# Mutating a minibinder against a bacterial endonuclease domain-containing protein

The target is a bacterial endonuclease domain-containing protein, possibly a single domain of it.

Target sequence: MNKKYIQVARKLRKELTPAEKLVWQHLRRKQLLGLKFRRQAPIGKYIVDFACFEKRLVIEIDGGQHAEDIKEKDEERDEFLRQQGFKVFRFWNVDVYKNIRGVLESVVDYLSLPSP

Starting binder sequence: QEDLSDFSEEEKEEIERLFIKAREVQIAMTYPAKGDYKKAARILLKKAREDPEMLALMDFMVSYPKFYAEFFDDDEFEFIKKLVEKVMAEQ

Folding the sequences together gives this model.
Amino acid sequence: MNKKYIQVARKLRKELTPAEKLVWQHLRRKQLLGLKFRRQAPIGKYIVDFACFEKRLVIEIDGGQHAEDIKEKDEERDEFLRQQGFKVFRFWNVDVYKNIRGVLESVVDYLSLPSP
Amino acid sequence: QEDLSDFSEEEKEEIERLFIKAREVQIAMTYPAKGDYKKAARILLKKAREDPEMLALMDFMVSYPKFYAEFFDDDEFEFIKKLVEKVMAEQ
Repeated sequence: MNKKYIQVARKLRKELTPAEKLVWQHLRRKQLLGLKFRRQAPIGKYIVDFACFEKRLVIEIDGGQHAEDIKEKDEERDEFLRQQGFKVFRFWNVDVYKNIRGVLESVVDYLSLPSP
Repeated sequence: QEDLSDFSEEEKEEIERLFIKAREVQIAMTYPAKGDYKKAARILLKKAREDPEMLALMDFMVSYPKFYAEFFDDDEFEFIKKLVEKVMAEQ
């Protein structure tokens, strides 16, 4: 019966935040500069929200929590990602909701910077 | 919540197992960089060969992609479809 597989998809969708859905709608199908982005990408022991491996770029969407232990974990994660050669963008959920265009432009501007 | 009211307790347990397997497909399809499909293929072929529930789930995903379009792009569905066809041909 196909009902169980449809219900599995519904459960997966409930784990997506509105901000993650909005960002993915603009990244999917190579919409951003023809680049392939992947969701829930494993890099070492971490799972990142979005990654473009061709450009070694990570995009993380944060819920705005600033607890000390969360801040410390973010620093360890970001340091690991940078050591692997990734540029890490972190955007607040509220910035995604308020200004998805600005979020995407920040990424595009970075990718458009002149080479040294 | 009410979408689960039609499922038996056994079916709810099956849905939870399938949910975990669906996450495994997502993770496998995100492996990086040049040649990243080779790693995804190795992982997913092993799982599909060893686990009939995994194969059935993957087959559903590629047969009815509209239900999983928020998680996979068109090229990823085509890749998974080729893996499903390969395992089914082996059986």

All structures and binding effects here are computed predictions, not measurements.

## 1. p.Phe19Tyr and p.Gln26Met

In the binder's first helix, Phe19 lies against target Lys11, Leu12 and Glu15, while Gln26 grazes Leu12 and Arg39. Introduced together, p.Phe19Tyr and p.Gln26Met improve the predicted affinity, and this mutant becomes the reference.

Tyr19 keeps the old contacts and adds a hydrogen bond to target Glu15, while Met26 settles against Leu12. Either the added hydroxyl or the greasier side chain could be responsible.

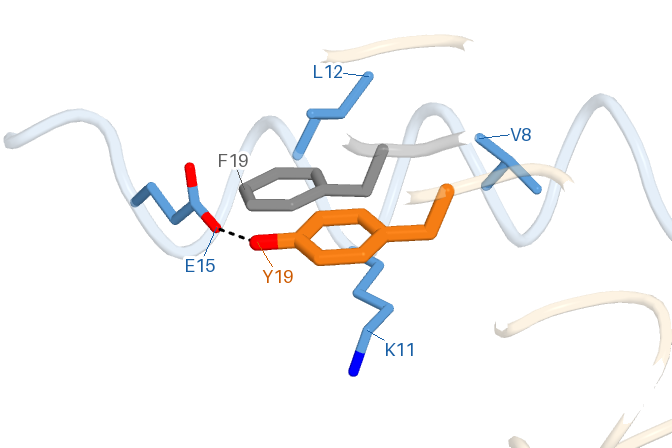
Binder p.Phe19Tyr near target Val8, Lys11, Leu12 and Glu15, with the old side chain gray, the new one orange and target residues blue. In every panel, a dashed line is a polar contact in that particular model; a bond that most other predictions lack is treated as absent in the text.

## 2. p.Ala33Phe

Ala33, further along that helix, just brushes target Pro42. Judged against the reference, p.Ala33Phe confers greatly diminished predicted binding and is discarded.

The binder can no longer be placed reliably. A phenyl ring may need more room than this position offers.

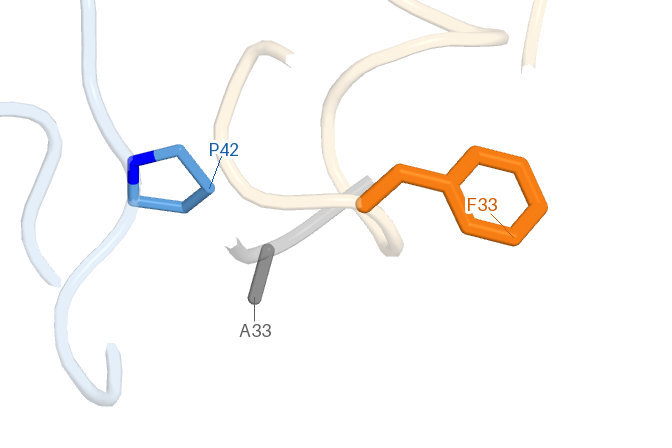
Binder p.Ala33Phe beside target Pro42, overlaid on the reference pose.

## 3. p.Thr30Gln

Thr30, also in helix 1, makes glancing contact with target Gln40 and Pro42. In the p.Thr30Gln mutant, predicted recognition of the target is essentially intact, and the reference stands.

Gln30 rests on Pro42, and salt bridges appear from binder Glu2 to target Arg10 and binder Asp75 to target Arg38. These bring no net gain, and either polar residue seems acceptable here.

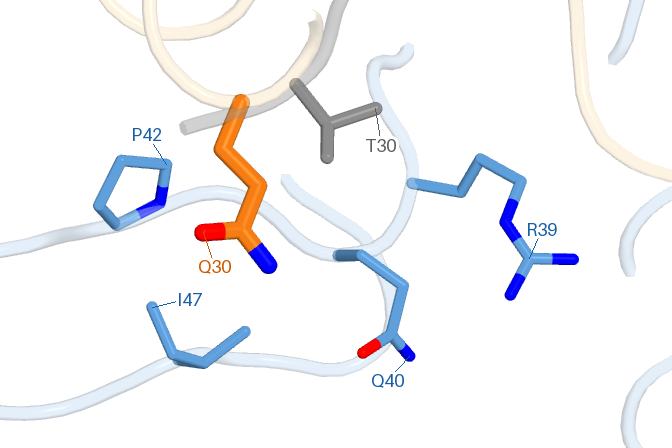
Binder p.Thr30Gln with target Arg39, Gln40, Pro42 and Ile47.

## 4. p.Arg23Glu and p.Tyr68Arg

Binder Arg23 in helix 1 forms a salt bridge with target Glu15. Tyr68 in helix 4 lies on target Ala9 and hydrogen-bonds to the backbone of Tyr5 and Ala9. With p.Arg23Glu and p.Tyr68Arg, the modelled hold on the target loosens, so neither is kept.

The binder docks differently. Glu23 meets target Ile43 and the Gly44 backbone, and Arg68 finds no lasting partner. The charge reversal, the lost ring or both could explain the decline.

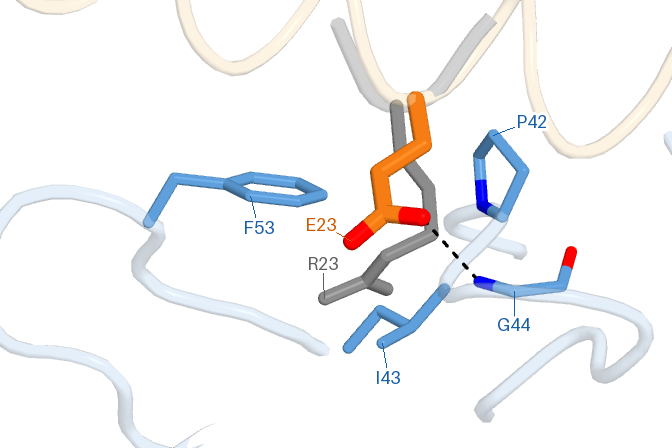
Binder p.Arg23Glu with target Pro42, Ile43, Gly44 and Phe53, the old binder superposed on the new pose.

## 5. p.Tyr64Thr

Tyr64, in the loop before binder helix 4, only skims target Asn2. Introducing p.Tyr64Thr compromises the predicted affinity, and tyrosine stays.

Thr64 has no consistent contact. Binder Leu18 also leaves target Lys4, and binder Tyr68 loses its hydrogen bond to Ala9, so the ring may help position other interface residues.

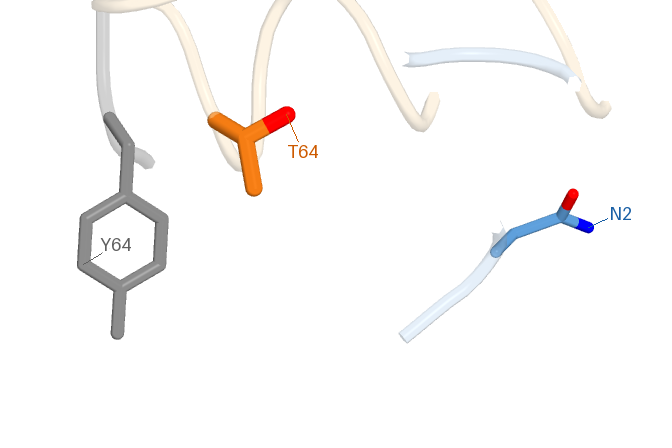
Binder p.Tyr64Thr near target Asn2.

## 6. p.Arg23His and p.Pro32Lys

In binder helix 1, Arg23 pairs with target Glu15, while Pro32 has no regular partner. Against the reference, p.Arg23His with p.Pro32Lys confers diminished predicted binding, and both are dropped.

His23 touches target Leu12 and hydrogen-bonds to Glu15, while Lys32 stays unengaged. Binder Asp73 and Asp74 lose contacts around target Trp24 and Arg29. Arginine's charge and reach may matter, but neither replacement at 23 is tested alone.

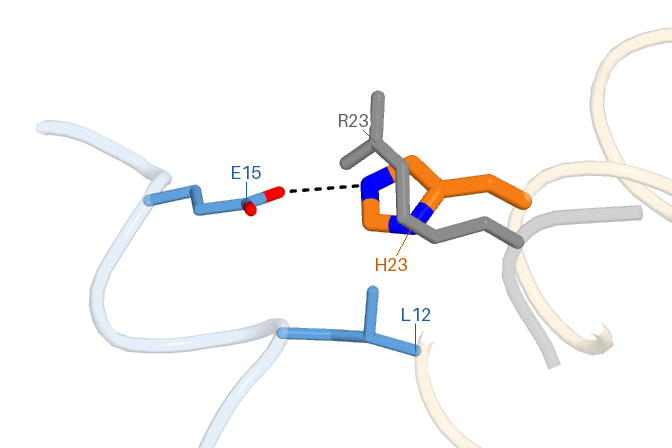
Binder p.Arg23His with target Leu12 and Glu15.

## 7. p.Ala69Leu

Ala69, in binder helix 4, makes a backbone hydrogen bond to target Trp24. In the p.Ala69Leu mutant, predicted recognition is poorer, so alanine is retained.

The binder moves, and the backbone bond now goes to target Arg28. Some contacts are gained, but binder Leu18, Met26 and Phe60 lose target Lys4, Leu12 and Asn2, respectively. Leucine's bulk may force a less favorable seating.

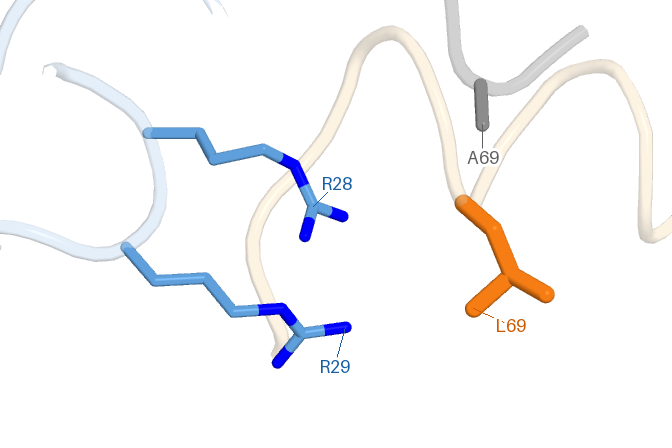
Binder p.Ala69Leu beside target Arg28 and Arg29.

## 8. p.Glu70Phe

Next door, binder Glu70 lies against target Arg13 and Lys21 and forms a salt bridge with Arg13. With p.Glu70Phe, the predicted hold tightens, and this mutant becomes the reference.

Phe70 nestles among target Arg13, Leu16, Arg39 and Gln40, with a backbone hydrogen bond to Arg39. The binder resettles, its Arg23 reaching the target's Gly44 backbone and its Tyr19 leaving Glu15. Burying a ring against leucine and the aliphatic stems of arginines probably outweighs an exposed ion pair.

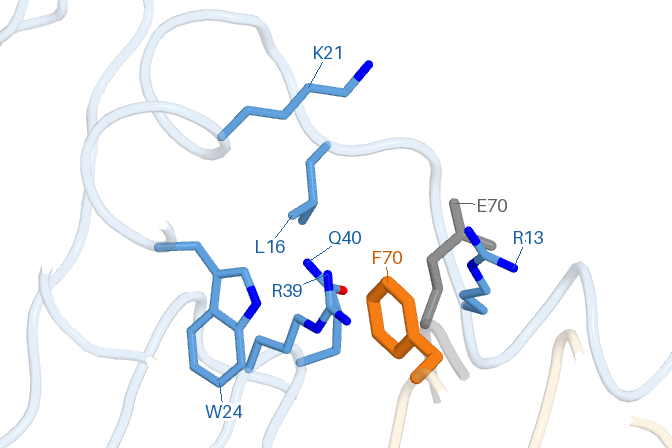
Binder p.Glu70Phe among target Arg13, Leu16, Lys21, Trp24, Arg39 and Gln40.

## 9. p.Ala56Met

Ala56, in binder helix 3, lightly touches target Tyr5. Introduced into the binder, p.Ala56Met severely compromises the predicted affinity and is set aside.

No dependable complex emerges. The longer side chain may crowd Tyr5 or disturb the binder's own helices.

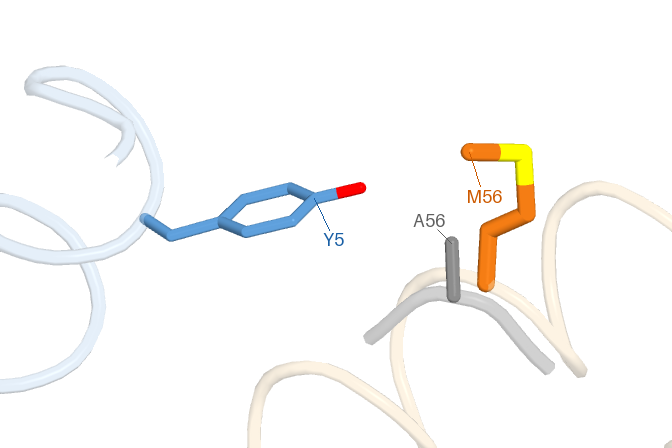
Binder p.Ala56Met near target Tyr5, overlaid on the reference pose.

## 10. p.Glu14Phe and p.Leu18Ala

In binder helix 1, Glu14 lies along target Lys4 and pairs with its charge, while Leu18 covers Tyr5 and Val8. Relative to the reference, p.Glu14Phe with p.Leu18Ala confers much weaker predicted binding, and neither is adopted.

The docking becomes uncertain. The pair removes both a salt bridge and hydrophobic cover from the target's first helix, and their shares cannot be separated.

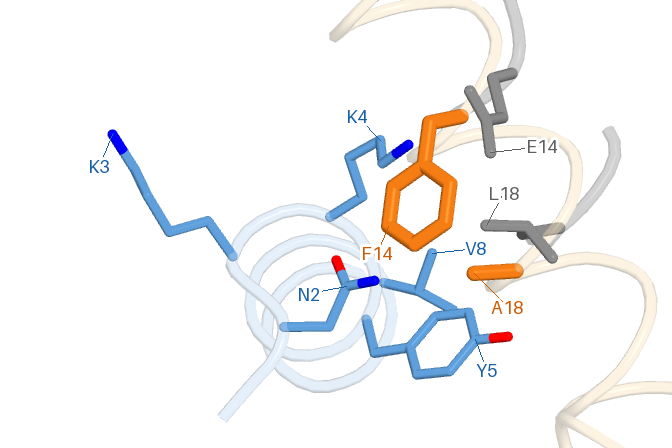
Binder p.Glu14Phe and p.Leu18Ala near target Lys4, Tyr5 and Val8, overlaid on the reference pose.

## 11. p.Glu76His

Glu76, in binder helix 5, forms salt bridges with target Lys36 and Arg38. In the p.Glu76His mutant, predicted recognition is far poorer, so glutamate stays.

The binder finds no convincing placement. A largely neutral histidine presumably cannot replace a carboxylate serving two positive charges.

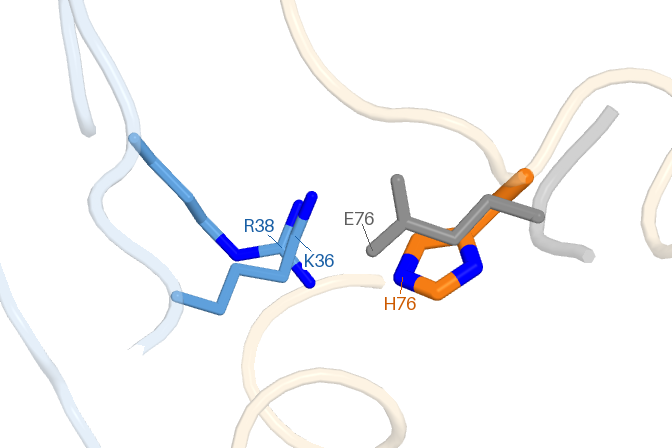
Binder p.Glu76His with target Lys36 and Arg38, overlaid on the reference pose.

## 12. p.Met26Tyr

Met26 of binder helix 1 now rests against target Pro42. With p.Met26Tyr, the modelled hold loosens sharply, and methionine is kept.

Tyr26 still meets Pro42, but binder Glu11, Arg23 and Tyr64 lose their contacts with target Lys4, Gly44 and Ile6, respectively. A rigid ring may unsettle a fit that flexible methionine allows.

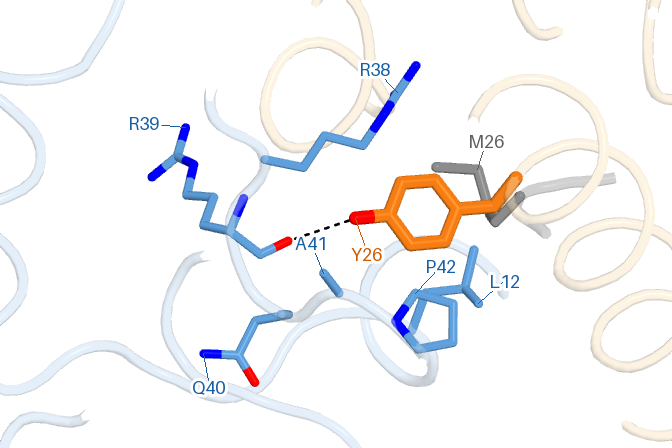
Binder p.Met26Tyr with target Leu12, Arg38, Arg39, Gln40 and Pro42.

## 13. p.Glu53Gln

Glu53, in binder helix 3, has only a fleeting contact with target Tyr5. Introducing p.Glu53Gln greatly compromises the predicted affinity, leaving the reference unchanged.

Gln53 holds no target residue. Binder Phe60 and Tyr64 lose target Ala9, while other contacts form along the same target helix. This reshuffling does not explain so large an effect.

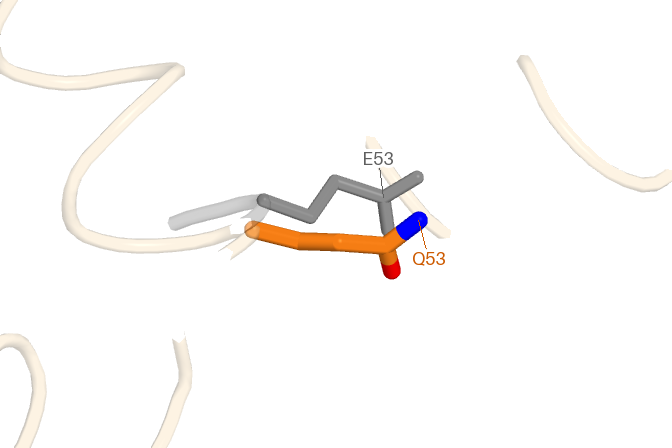
Binder p.Glu53Gln, with no target residue close enough to draw.

## 14. p.Leu57Trp

One turn along, binder Leu57 also grazes target Tyr5. Judged against the reference, p.Leu57Trp confers greatly diminished predicted binding and is not carried forward.

The complex has no trustworthy arrangement. As at position 56, extra bulk may be hard to accommodate, whether at the interface or within the binder.

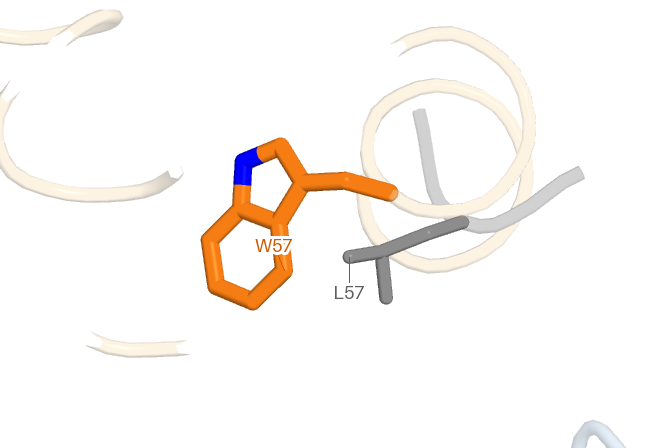
Binder p.Leu57Trp, with no target residue near enough to show.

## 15. p.Phe70Met and p.Asp73Asn

Binder Phe70 sits among target Arg13, Leu16, Arg39 and Gln40, and Asp73, in the following loop, forms a salt bridge with Lys36. With p.Phe70Met and p.Asp73Asn together, predicted recognition is far poorer, and both are discarded.

No binding mode is well defined. Losing the ring is a plausible cause given mutant 8, but the contribution of Asn73 is unresolved.

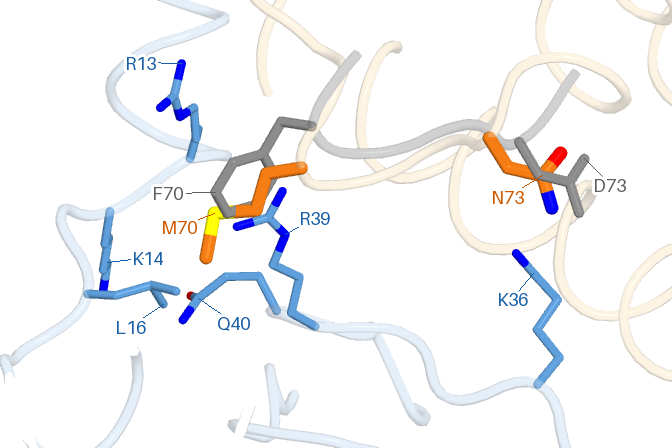
Binder p.Phe70Met and p.Asp73Asn near target Arg13, Leu16, Lys36, Arg39 and Gln40, overlaid on the reference pose.

## 16. p.Asp73Tyr

Binder loop residue Asp73 pairs with target Lys36. With p.Asp73Tyr, the predicted hold tightens, and the mutant becomes the reference.

Tyr73 lies against target Lys30, Lys36 and Phe37 and hydrogen-bonds to the Phe37 backbone, while binder Asp75 picks up a salt bridge to Lys36. The ring probably adds buried surface while neighboring acids satisfy the lysine, so position 73 need not be charged.

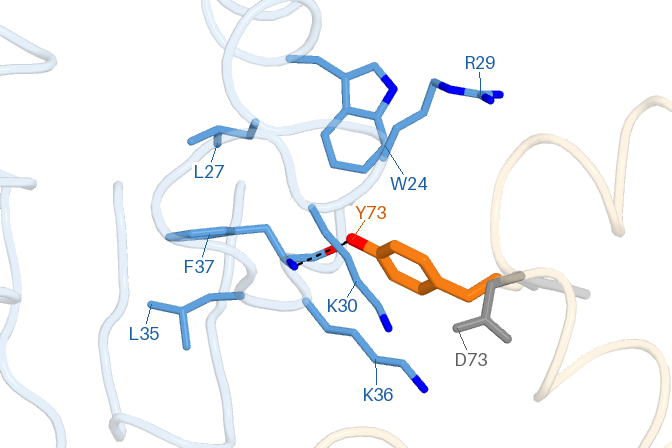
Binder p.Asp73Tyr among target Trp24, Leu27, Arg29, Lys30, Lys36 and Phe37.

## What the predictions favor

The best design carries p.Phe19Tyr, p.Gln26Met, p.Glu70Phe and p.Asp73Tyr. It is predicted to bind far better than the starting design, through a confidently modelled interface.

Final binder sequence: QEDLSDFSEEEKEEIERLYIKAREVMIAMTYPAKGDYKKAARILLKKAREDPEMLALMDFMVSYPKFYAFFFYDDEFEFIKKLVEKVMAEQ

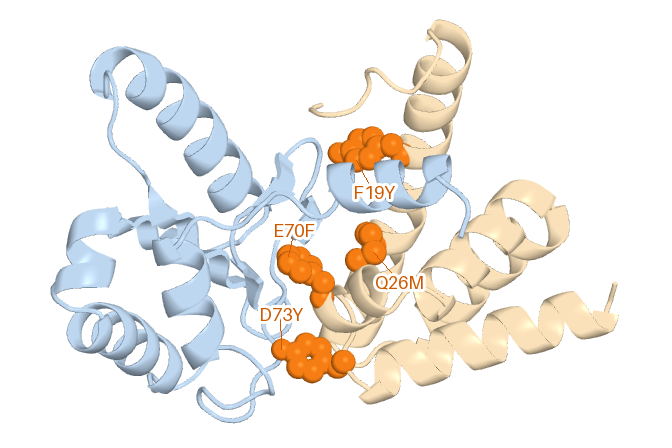
The final complex, with the target pale blue, the binder pale orange and the mutated side chains as orange spheres.

The predictions favor aromatic residues at binder positions 70 and 73, where rings lie against the target's long basic side chains and nearby hydrophobic residues. Acids still have a place: binder Glu76 pairs with target Lys36 and Arg38, and binder Glu14, Glu16 and Asp75 meet Lys4, Lys11 and Lys36, respectively. Of these, only Glu76 is tested alone.

The target's first helix is covered by hydrophobic and aromatic side chains, including binder Leu18, Tyr19, Phe60, Tyr64, Phe67 and Phe71. Flexible Met26 suits target Pro42, and long Arg23 reaches the target backbone from Gly44 to Tyr46.

The predictions disfavor bulkier replacements for binder Met26, Ala33, Ala56, Leu57 and Ala69, shrinking Tyr64, and removing the charge of Glu53 or Glu76. Several of these residues hardly touch the target when mutated, so sparse contact is no sign that a position is free to change.